The target was a Fis family transcriptional regulator.

Target sequence: MAGNKKPRKAYRPRAINPTVGIDVLERRTPMDIAQTTDLGIAYHVALDEMLKGRGTEEHWSTVVCALNITLVLTERGYGAGLIDVVKSALDGAVRTRDRARKFGKWGFDGDAMNYIRMSLELHDEQMRVTTKAVVLDALAEVHRRIDSGECFKEAA

Starting nanobody binder, numbered sequentially along the chain: QLQLVESGGGLVQAGGSLRLSCTASGSSYGNGWFRQGPGKEREFVAYIFMRGGSTYYADSVKGRFTISRDNAKNTLYLQMNSLKSEDTAVYYCAALVPQGGLLYIVWGKGTRVTVSS

This is the structural model for those sequences.
């Protein structure tokens, strides 16, 4: 398994991964979630379902959308010192997607879960200090990254 | 406004223990420890959120380091056990502070930890 093999290129989280963008666009799941959801409620439900072993691609996409909003806000002065934690969470989400495509099970590994939980707590603190306008601008930026393929490249 | 003062650093043998302390002059949403080794970027070590008291650790220190907080003394601790040479760094206390509609990380001056073999 991954722990007893030479590092594969598939575990270079900064590398381009062409499948992330394709899956998002074809499914429209992250865009639909981002357009219709109260992220604070949606990601708590999604994360809970994944922890209980009932995770789906839609739950994964909801969490990833929240993490991308967290990343944009972190870039924009809302906890900038923690940006590497948020990036580690996103790297873990990519590992989960890759594993789910091979084995059909949508669950975060323990390291990913650690960074994801911390990042989503940061998100909650960001929501306490920010305004709706700032959050909507961040959501628009996430949509722009998805539409332009930048989220696709960043996740690869 | 908020000031953070670290203490407890020093020279220690590999396998040994140290406890770092950080006293804050005000409140925050959360506190953590970061470190910067020679020639390296500052990296996350451990963090505790004031809401709920949840704790988080970098993979490299999980199981060896324990973050805790004494709210009555407004003091953050990092208990470092089973120290390794790669733990050698300047350790910084950090606080997550809301100000002016933004959310800042405020840093302490740092305390040096040197782990010798």
């Amino acid at each position: 398994m991954a722990g007893n093999k030479k590092p594969r290129k598939a575990y270079r989280p900064r590398a381009i991964n062409p499948t992330v963008g394709i899956d998002v666009l074809e499914r429209r799941t992250p865009m639909d979630i981002a357009q219709t959801t109260d992220l604070g409620i949606a990601y708590h439900v999604a994360l809970d379902e994944m922890l209980k072993g009932r995770g789906t691609e839609e739950h994964w996409s909801t969490v990833v959308c929240a993490l991308n909003i967290t990343l944009v806000l972190t870039e924009r002065g809302y906890g900038a010192g923690l940006i590497d934690v948020v990036k580690s969470a996103l790297d873990g989400a990519v590992r989960t997607r890759d594993r789910a495509r091979k084995f059909g099970k949508w669950g975060f590994d323990g390291d990913a879960m650690n960074y994801i939980r911390m990042s989503l707590e940061l998100h909650d603190e960001q929501m306490r200090v920010t305004t709706k306008a700032v959050v909507l601008d961040a959501l628009a930026e996430v949509h722009r990254r998805i539409d332009s393929g930048e989220c696709f490249k960043e996740a690869a | 406004q908020l000031q953070l003062v670290e203490s407890g650093g020093g020279l220690v043998q590999a396998g040994g223990s140290l406890r770092l302390s950080c006293t804050a002059s005000g409140s925050s949403y959360g506190n953590g420890w970061f470190r910067q080794g020679p020639g390296k970027e500052r990296e996350f070590v451990a963090y505790i959120f004031m809401r709920g008291g949840s704790t988080y650790y970098a993979d490299s220190v999980k199981g060896r380091f324990t973050i805790s907080r004494d709210n009555a003394k407004n003091t953050l601790y990092l208990q470092m056990n089973s120290l390794k040479s790669e733990d050698t760094a300047v350790y910084y206390c950090a606080a997550l502070v809301p100000q002016g509609g933004l959310l800042y990380i405020v840093w302490g001056k740092g305390t040096r930890v040197t782990v010798s073999s």

All structures and changes in binding described here were predicted, not measured.

When Pro98Asn was introduced into the starting sequence, predicted binding was greatly weakened. The proline, in the binder's CDR3 loop, had only grazed target Val129, and the variant had no reliable bound model. So slight a contact hardly explained the loss, though proline's rigidity may have helped shape the loop.

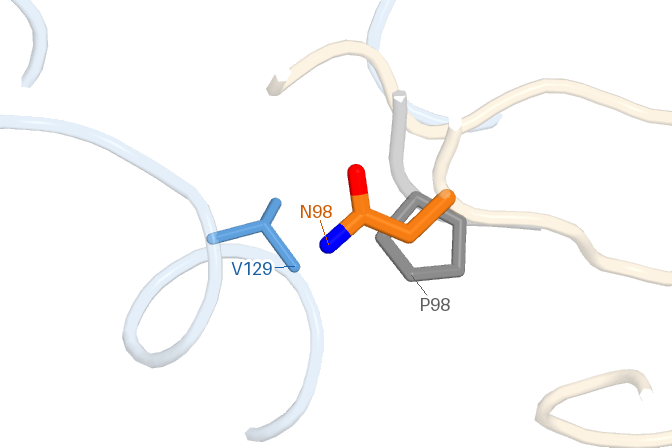
Pro98Asn beside target Val129, with the old side chain in gray, the new one in orange and the target in blue. Throughout, dashed lines are the polar contacts of just the one model drawn; some don't hold up in repeat predictions, and the text doesn't count them.

The computed outcome for Phe49Tyr with Tyr56Leu, against the unchanged parent sequence, was a large loss. In the binder's CDR2 region, Phe49 had rested on the target helix at Met118, Glu121, Leu122 and Glu125, while Tyr56 had covered Arg117, Met118 and Glu121 and hydrogen-bonded to that glutamate. No dependable complex emerged, and the effects of the substitutions could not be separated.

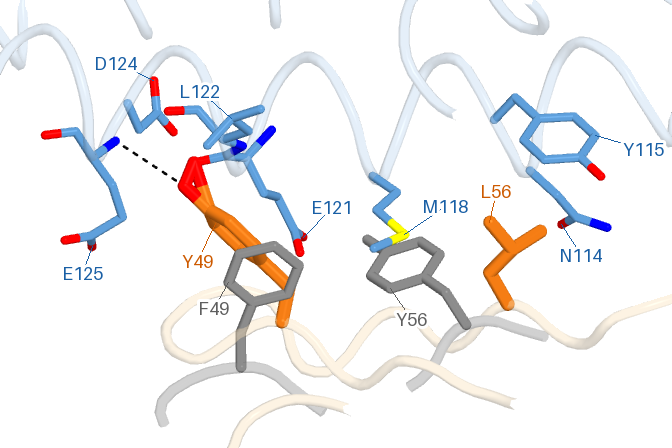
Phe49Tyr and Tyr56Leu near target Met118, Glu121, Leu122 and Glu125.

A change was made in CDR3, Gly101Tyr, and the predicted outcome for binding was a decline. The glycine backbone had hydrogen-bonded to Tyr78 in a target loop. The variant's placement was uncertain, but a bulky ring may have disfavored the backbone shape needed for that bond.

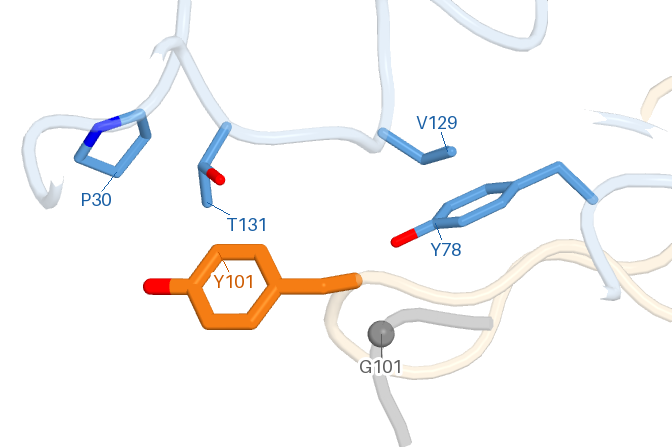
Gly101Tyr with target Pro30, Tyr78, Val129 and Thr131.

Arg51Gln with Tyr56Phe was expected to weaken binding. Binder Arg51, in CDR2, had lain against target Arg128 despite their like charges. Glutamine removed that charge, while phenylalanine removed the hydroxyl available to target Glu121. Neither change could be singled out, and the modelled complex was unreliable.

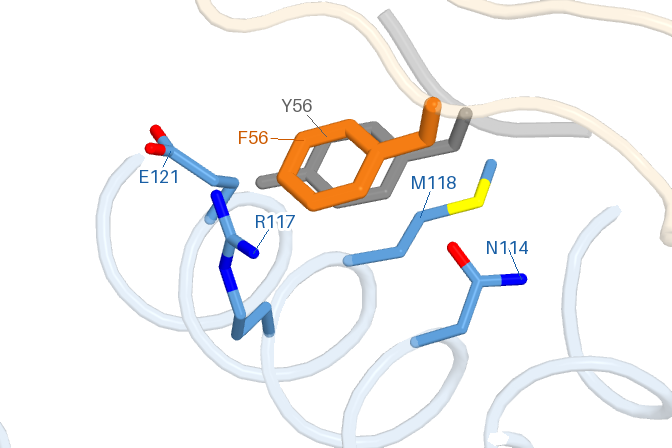
Tyr56Phe with target Asn114, Arg117, Met118 and Glu121.

As far as predicted binding went, Ser54Thr was detrimental. This CDR2 serine had hydrogen-bonded to target Glu121. Threonine kept a hydroxyl, so its extra methyl may have disturbed the local geometry, although the variant could not be placed well enough to tell.

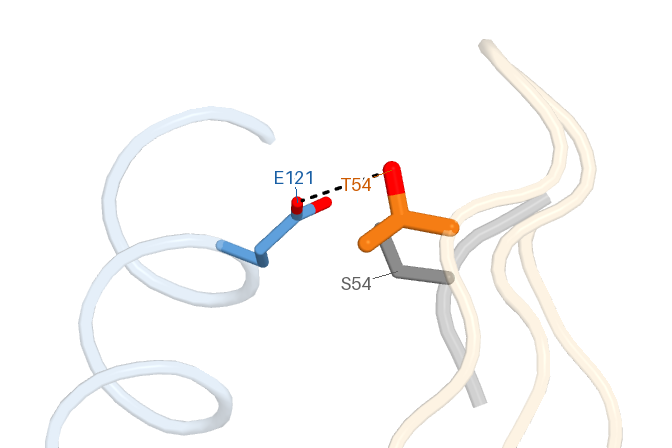
Ser54Thr beside target Glu121.

When Phe49Arg and Ser54Gly entered the parent sequence, modelled binding fell sharply. Together they put a charge where a ring had met target Met118 and Leu122, and deleted the hydroxyl that had engaged Glu121. Either could have been costly, and the new binding arrangement was unresolved.

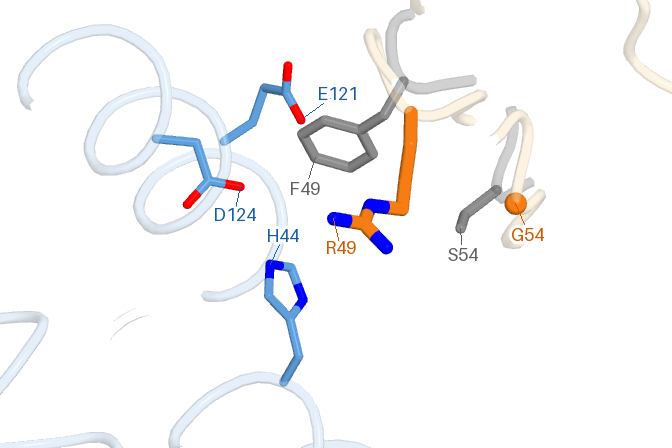
Phe49Arg and Ser54Gly with target His44, Glu121 and Asp124, the old binder overlaid on the new pose.

For Tyr29His with Tyr56Leu, the predicted result relative to the parent sequence was a large loss. Binder Tyr29, in CDR1, had leaned on target Glu125, Arg128 and Val129, and no reliable contacts could be assigned afterward. Both trials containing Tyr56Leu had fared badly, casting suspicion on the loss of that ring without isolating it.

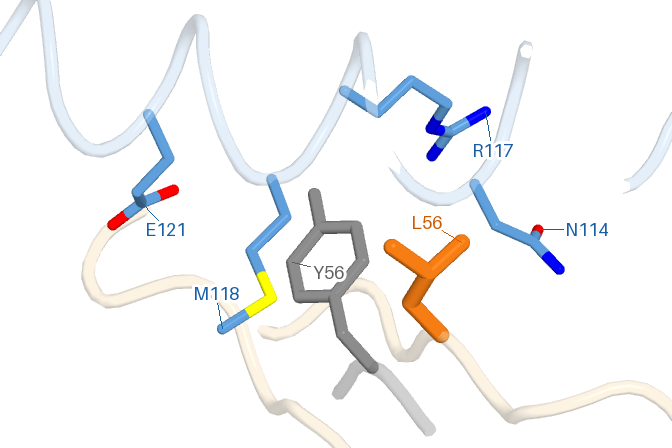
Tyr56Leu with target Asn114, Arg117, Met118 and Glu121.

The binder next received Leu103Ile, and the computed outcome was a steep decline. Leu103, in CDR3, had bridged the target's loop and helix, its backbone hydrogen-bonding to those of Gly77 and Gly79 while it nestled against Tyr78, Glu125, Gln126 and Val129. The variant found no convincing placement. Since isoleucine is similarly hydrophobic but branches nearer the backbone, shape probably mattered here.

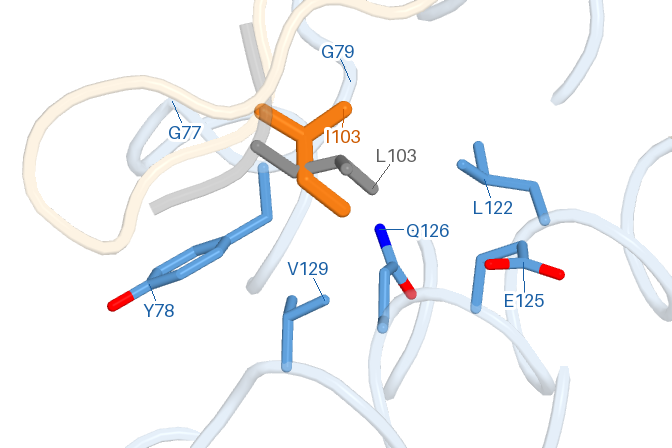
Leu103Ile among target Gly77, Tyr78, Gly79, Glu125, Gln126 and Val129.

Arg51Ile with Tyr56Trp was expected to weaken binding. The pair removed the positive charge beside target Arg128 and replaced the tyrosine bonded to target Glu121 with a larger ring. The resulting complex was too uncertain to interpret, but once again relieving the like-charge pairing had not offset a change at position 56.

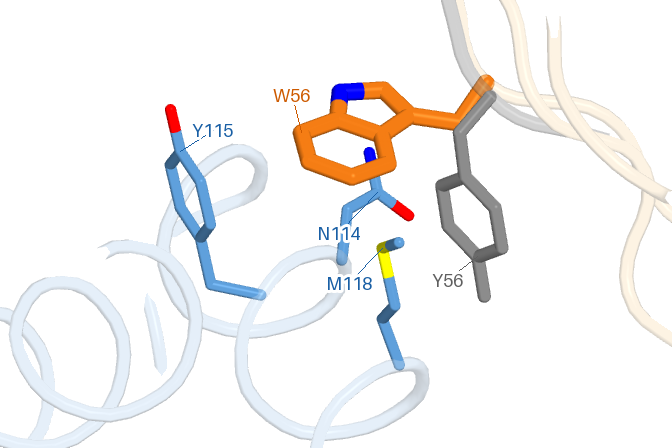
Tyr56Trp with target Asn114, Tyr115 and Met118, the old binder overlaid on the new pose.

For predicted binding, Ser54Lys was strongly detrimental. Lysine might have paired with target Glu121 in place of the serine's hydrogen bond, yet no credible complex formed in the model. A short side chain seemed to matter more here than a complementary charge.

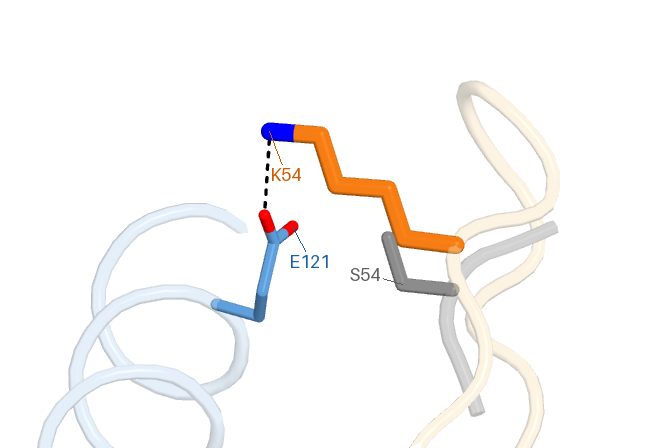
Ser54Lys beside target Glu121.

When Gln99Arg was introduced, computed binding weakened. This CDR3 glutamine had made no persistent contact with the target, and the arginine variant gave no dependable complex, so the contacts did not explain the result.

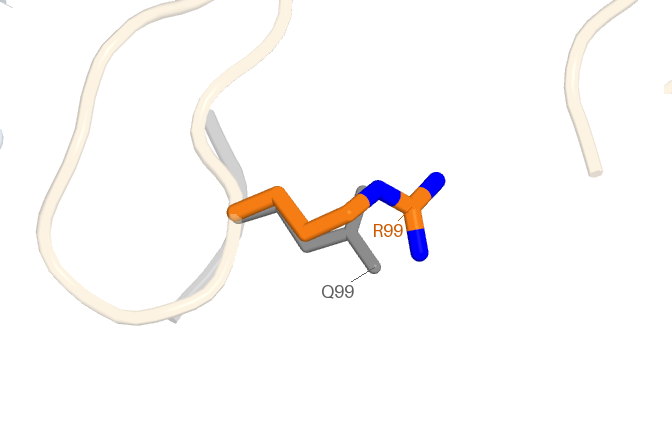
Gln99Arg, with no target residue near enough to be drawn.

The predicted outcome for Tyr29Phe with Ile105Asp, compared with the parent sequence, was a large gain, and both substitutions were carried forward. Binder Phe29 still touched target Glu125 and Val129 but no longer Arg128, and binder Leu96 lost contact with Glu125. In CDR3, Ile105 had lain on the target loop at Gly79, Gly81 and Leu82. Aspartate stayed against Gly79 and hydrogen-bonded to the backbone of Ala80 and Gly81. Exposed backbone NH groups suit a carboxylate, which suggested a source for the gain, though this trial alone could not apportion it.

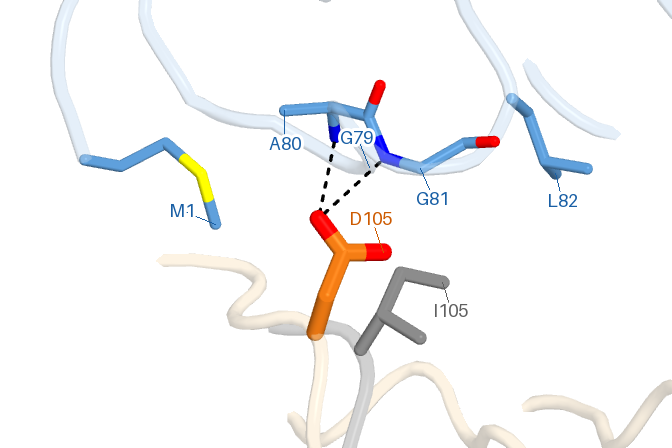
Ile105Asp beside target Gly79, Ala80, Gly81 and Leu82.

Tyr56Trp was then made alone in the new parent sequence, and modelled binding declined. Tryptophan still covered target Arg117, Met118 and Glu121, but the hydrogen bond to Glu121 disappeared, as did the contact between binder Phe44 and target Tyr115. An aromatic surface was apparently not enough without tyrosine's hydroxyl and fit.

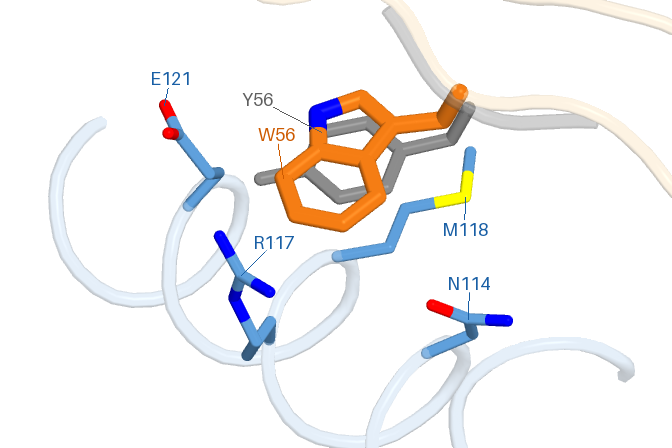
Tyr56Trp with target Asn114, Arg117, Met118 and Glu121.

Asp105Gln was expected to weaken binding. Glutamine touched target Gly81 but made neither of aspartate's hydrogen bonds to the loop backbone, and binder Phe34 parted from target Leu82. The loop seemed to prefer a short, charged acceptor to a longer, neutral amide.

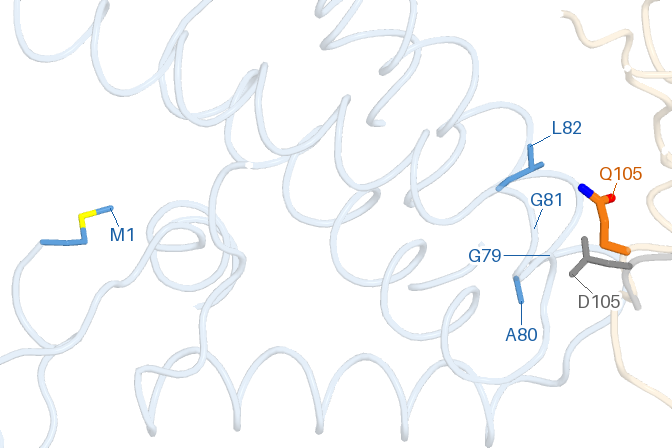
Asp105Gln beside target Gly79, Ala80, Gly81 and Leu82.

In terms of computed binding, Leu103Ile with Asp105Phe was severely detrimental, and the variant could not be placed reliably. The first substitution disturbed the leucine against target Tyr78 and had already been costly alone. The second removed the carboxylate bonded to target Ala80 and Gly81, but its share of the loss was unknown.

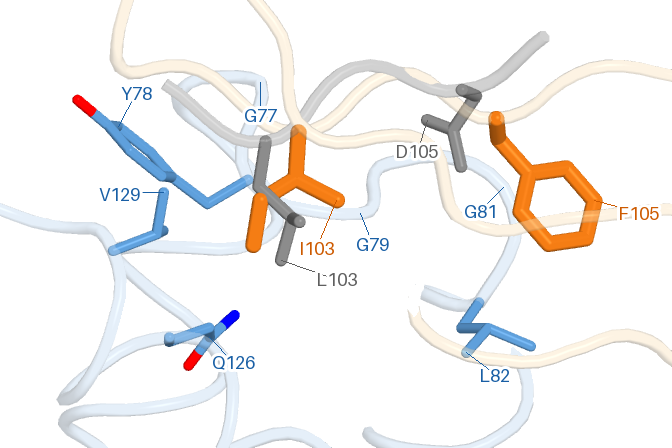
Leu103Ile and Asp105Phe with target Tyr78, Gly79, Gly81, Leu82, Gln126 and Val129.

When Phe29Tyr was introduced into the parent sequence, predicted binding improved, and the restored tyrosine was kept. Phenylalanine had touched target Glu125 and Val129, whereas tyrosine now made no lasting contact, so the interface offered no explanation. This variant differed from the start only by Ile105Asp, however, which tied the earlier gain to the aspartate.

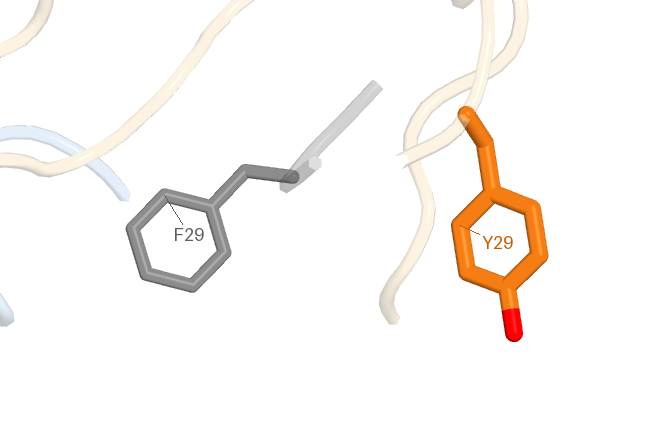
Phe29Tyr, with the old binder overlaid on the new pose and no target residue near enough to be drawn.

The modelled outcome for Ser54Asp, against the updated parent sequence, was a loss. Aspartate traded the hydrogen bond to target Glu121 for a salt bridge with target Arg117, while binder Phe49 lost contact with target Glu125. Repulsion from Glu121 may have outweighed the new pairing.

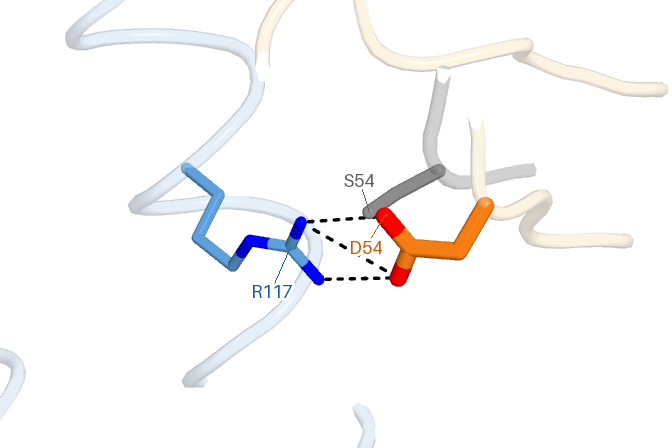
Ser54Asp beside target Arg117, the old binder overlaid on the new pose.

The binder then received Gly52Thr, and the predicted outcome was an improvement, so the substitution was retained. This CDR2 glycine had made no consistent contact. Threonine rested against target Glu121 and hydrogen-bonded to it, probably reinforcing the hold of binder Ser54 and Tyr56 on the same residue.

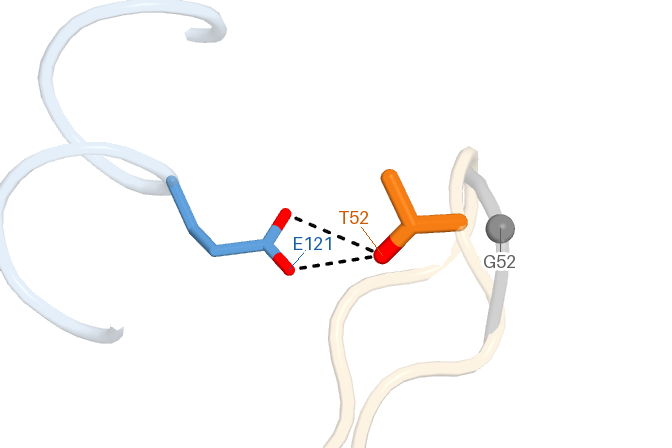
Gly52Thr beside target Glu121.

The best design carried Gly52Thr and Ile105Asp. It was predicted to bind far better than the start, and its interface was modelled with confidence.

Final sequence: QLQLVESGGGLVQAGGSLRLSCTASGSSYGNGWFRQGPGKEREFVAYIFMRTGSTYYADSVKGRFTISRDNAKNTLYLQMNSLKSEDTAVYYCAALVPQGGLLYDVWGKGTRVTVSS

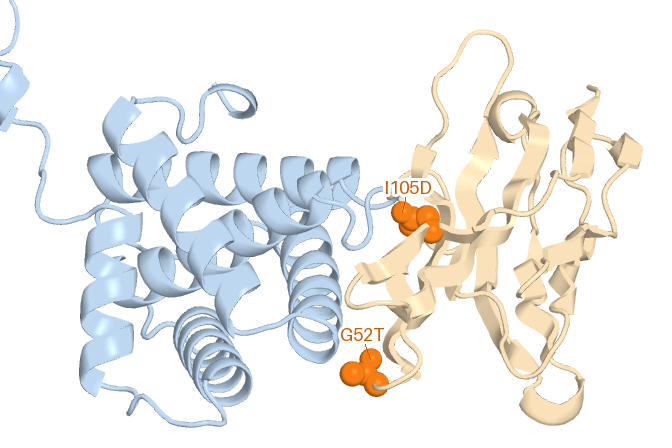
The final complex, with the target in pale blue, the binder in pale orange and the side chains from Gly52Thr and Ile105Asp as orange spheres.

Overall, the predictions favored a binder that gripped both the target loop from Gly77 to Leu82 and the helix around Glu121. At the loop, they favored aspartate at binder position 105 to accept backbone hydrogen bonds, leucine at 103 and glycine at 101, with Pro98 perhaps holding CDR3 in shape. At the helix, they favored hydroxyls from binder Thr52, Ser54 and Tyr56 around target Glu121, with the rings of Phe49 and Tyr56 over target Met118, although Phe49 was never varied alone. Tyrosine was preferred to phenylalanine at 29 for reasons that remained unclear.

The predictions disfavored isoleucine at 103, isoleucine or glutamine at 105, a bulky ring at 101, asparagine at 98, arginine at 99, tryptophan at 56 and every variant that replaced Ser54. Charge matching alone was a poor guide, since neither lysine near target Glu121 nor a salt bridge to target Arg117 equalled that small hydroxyl in predicted binding.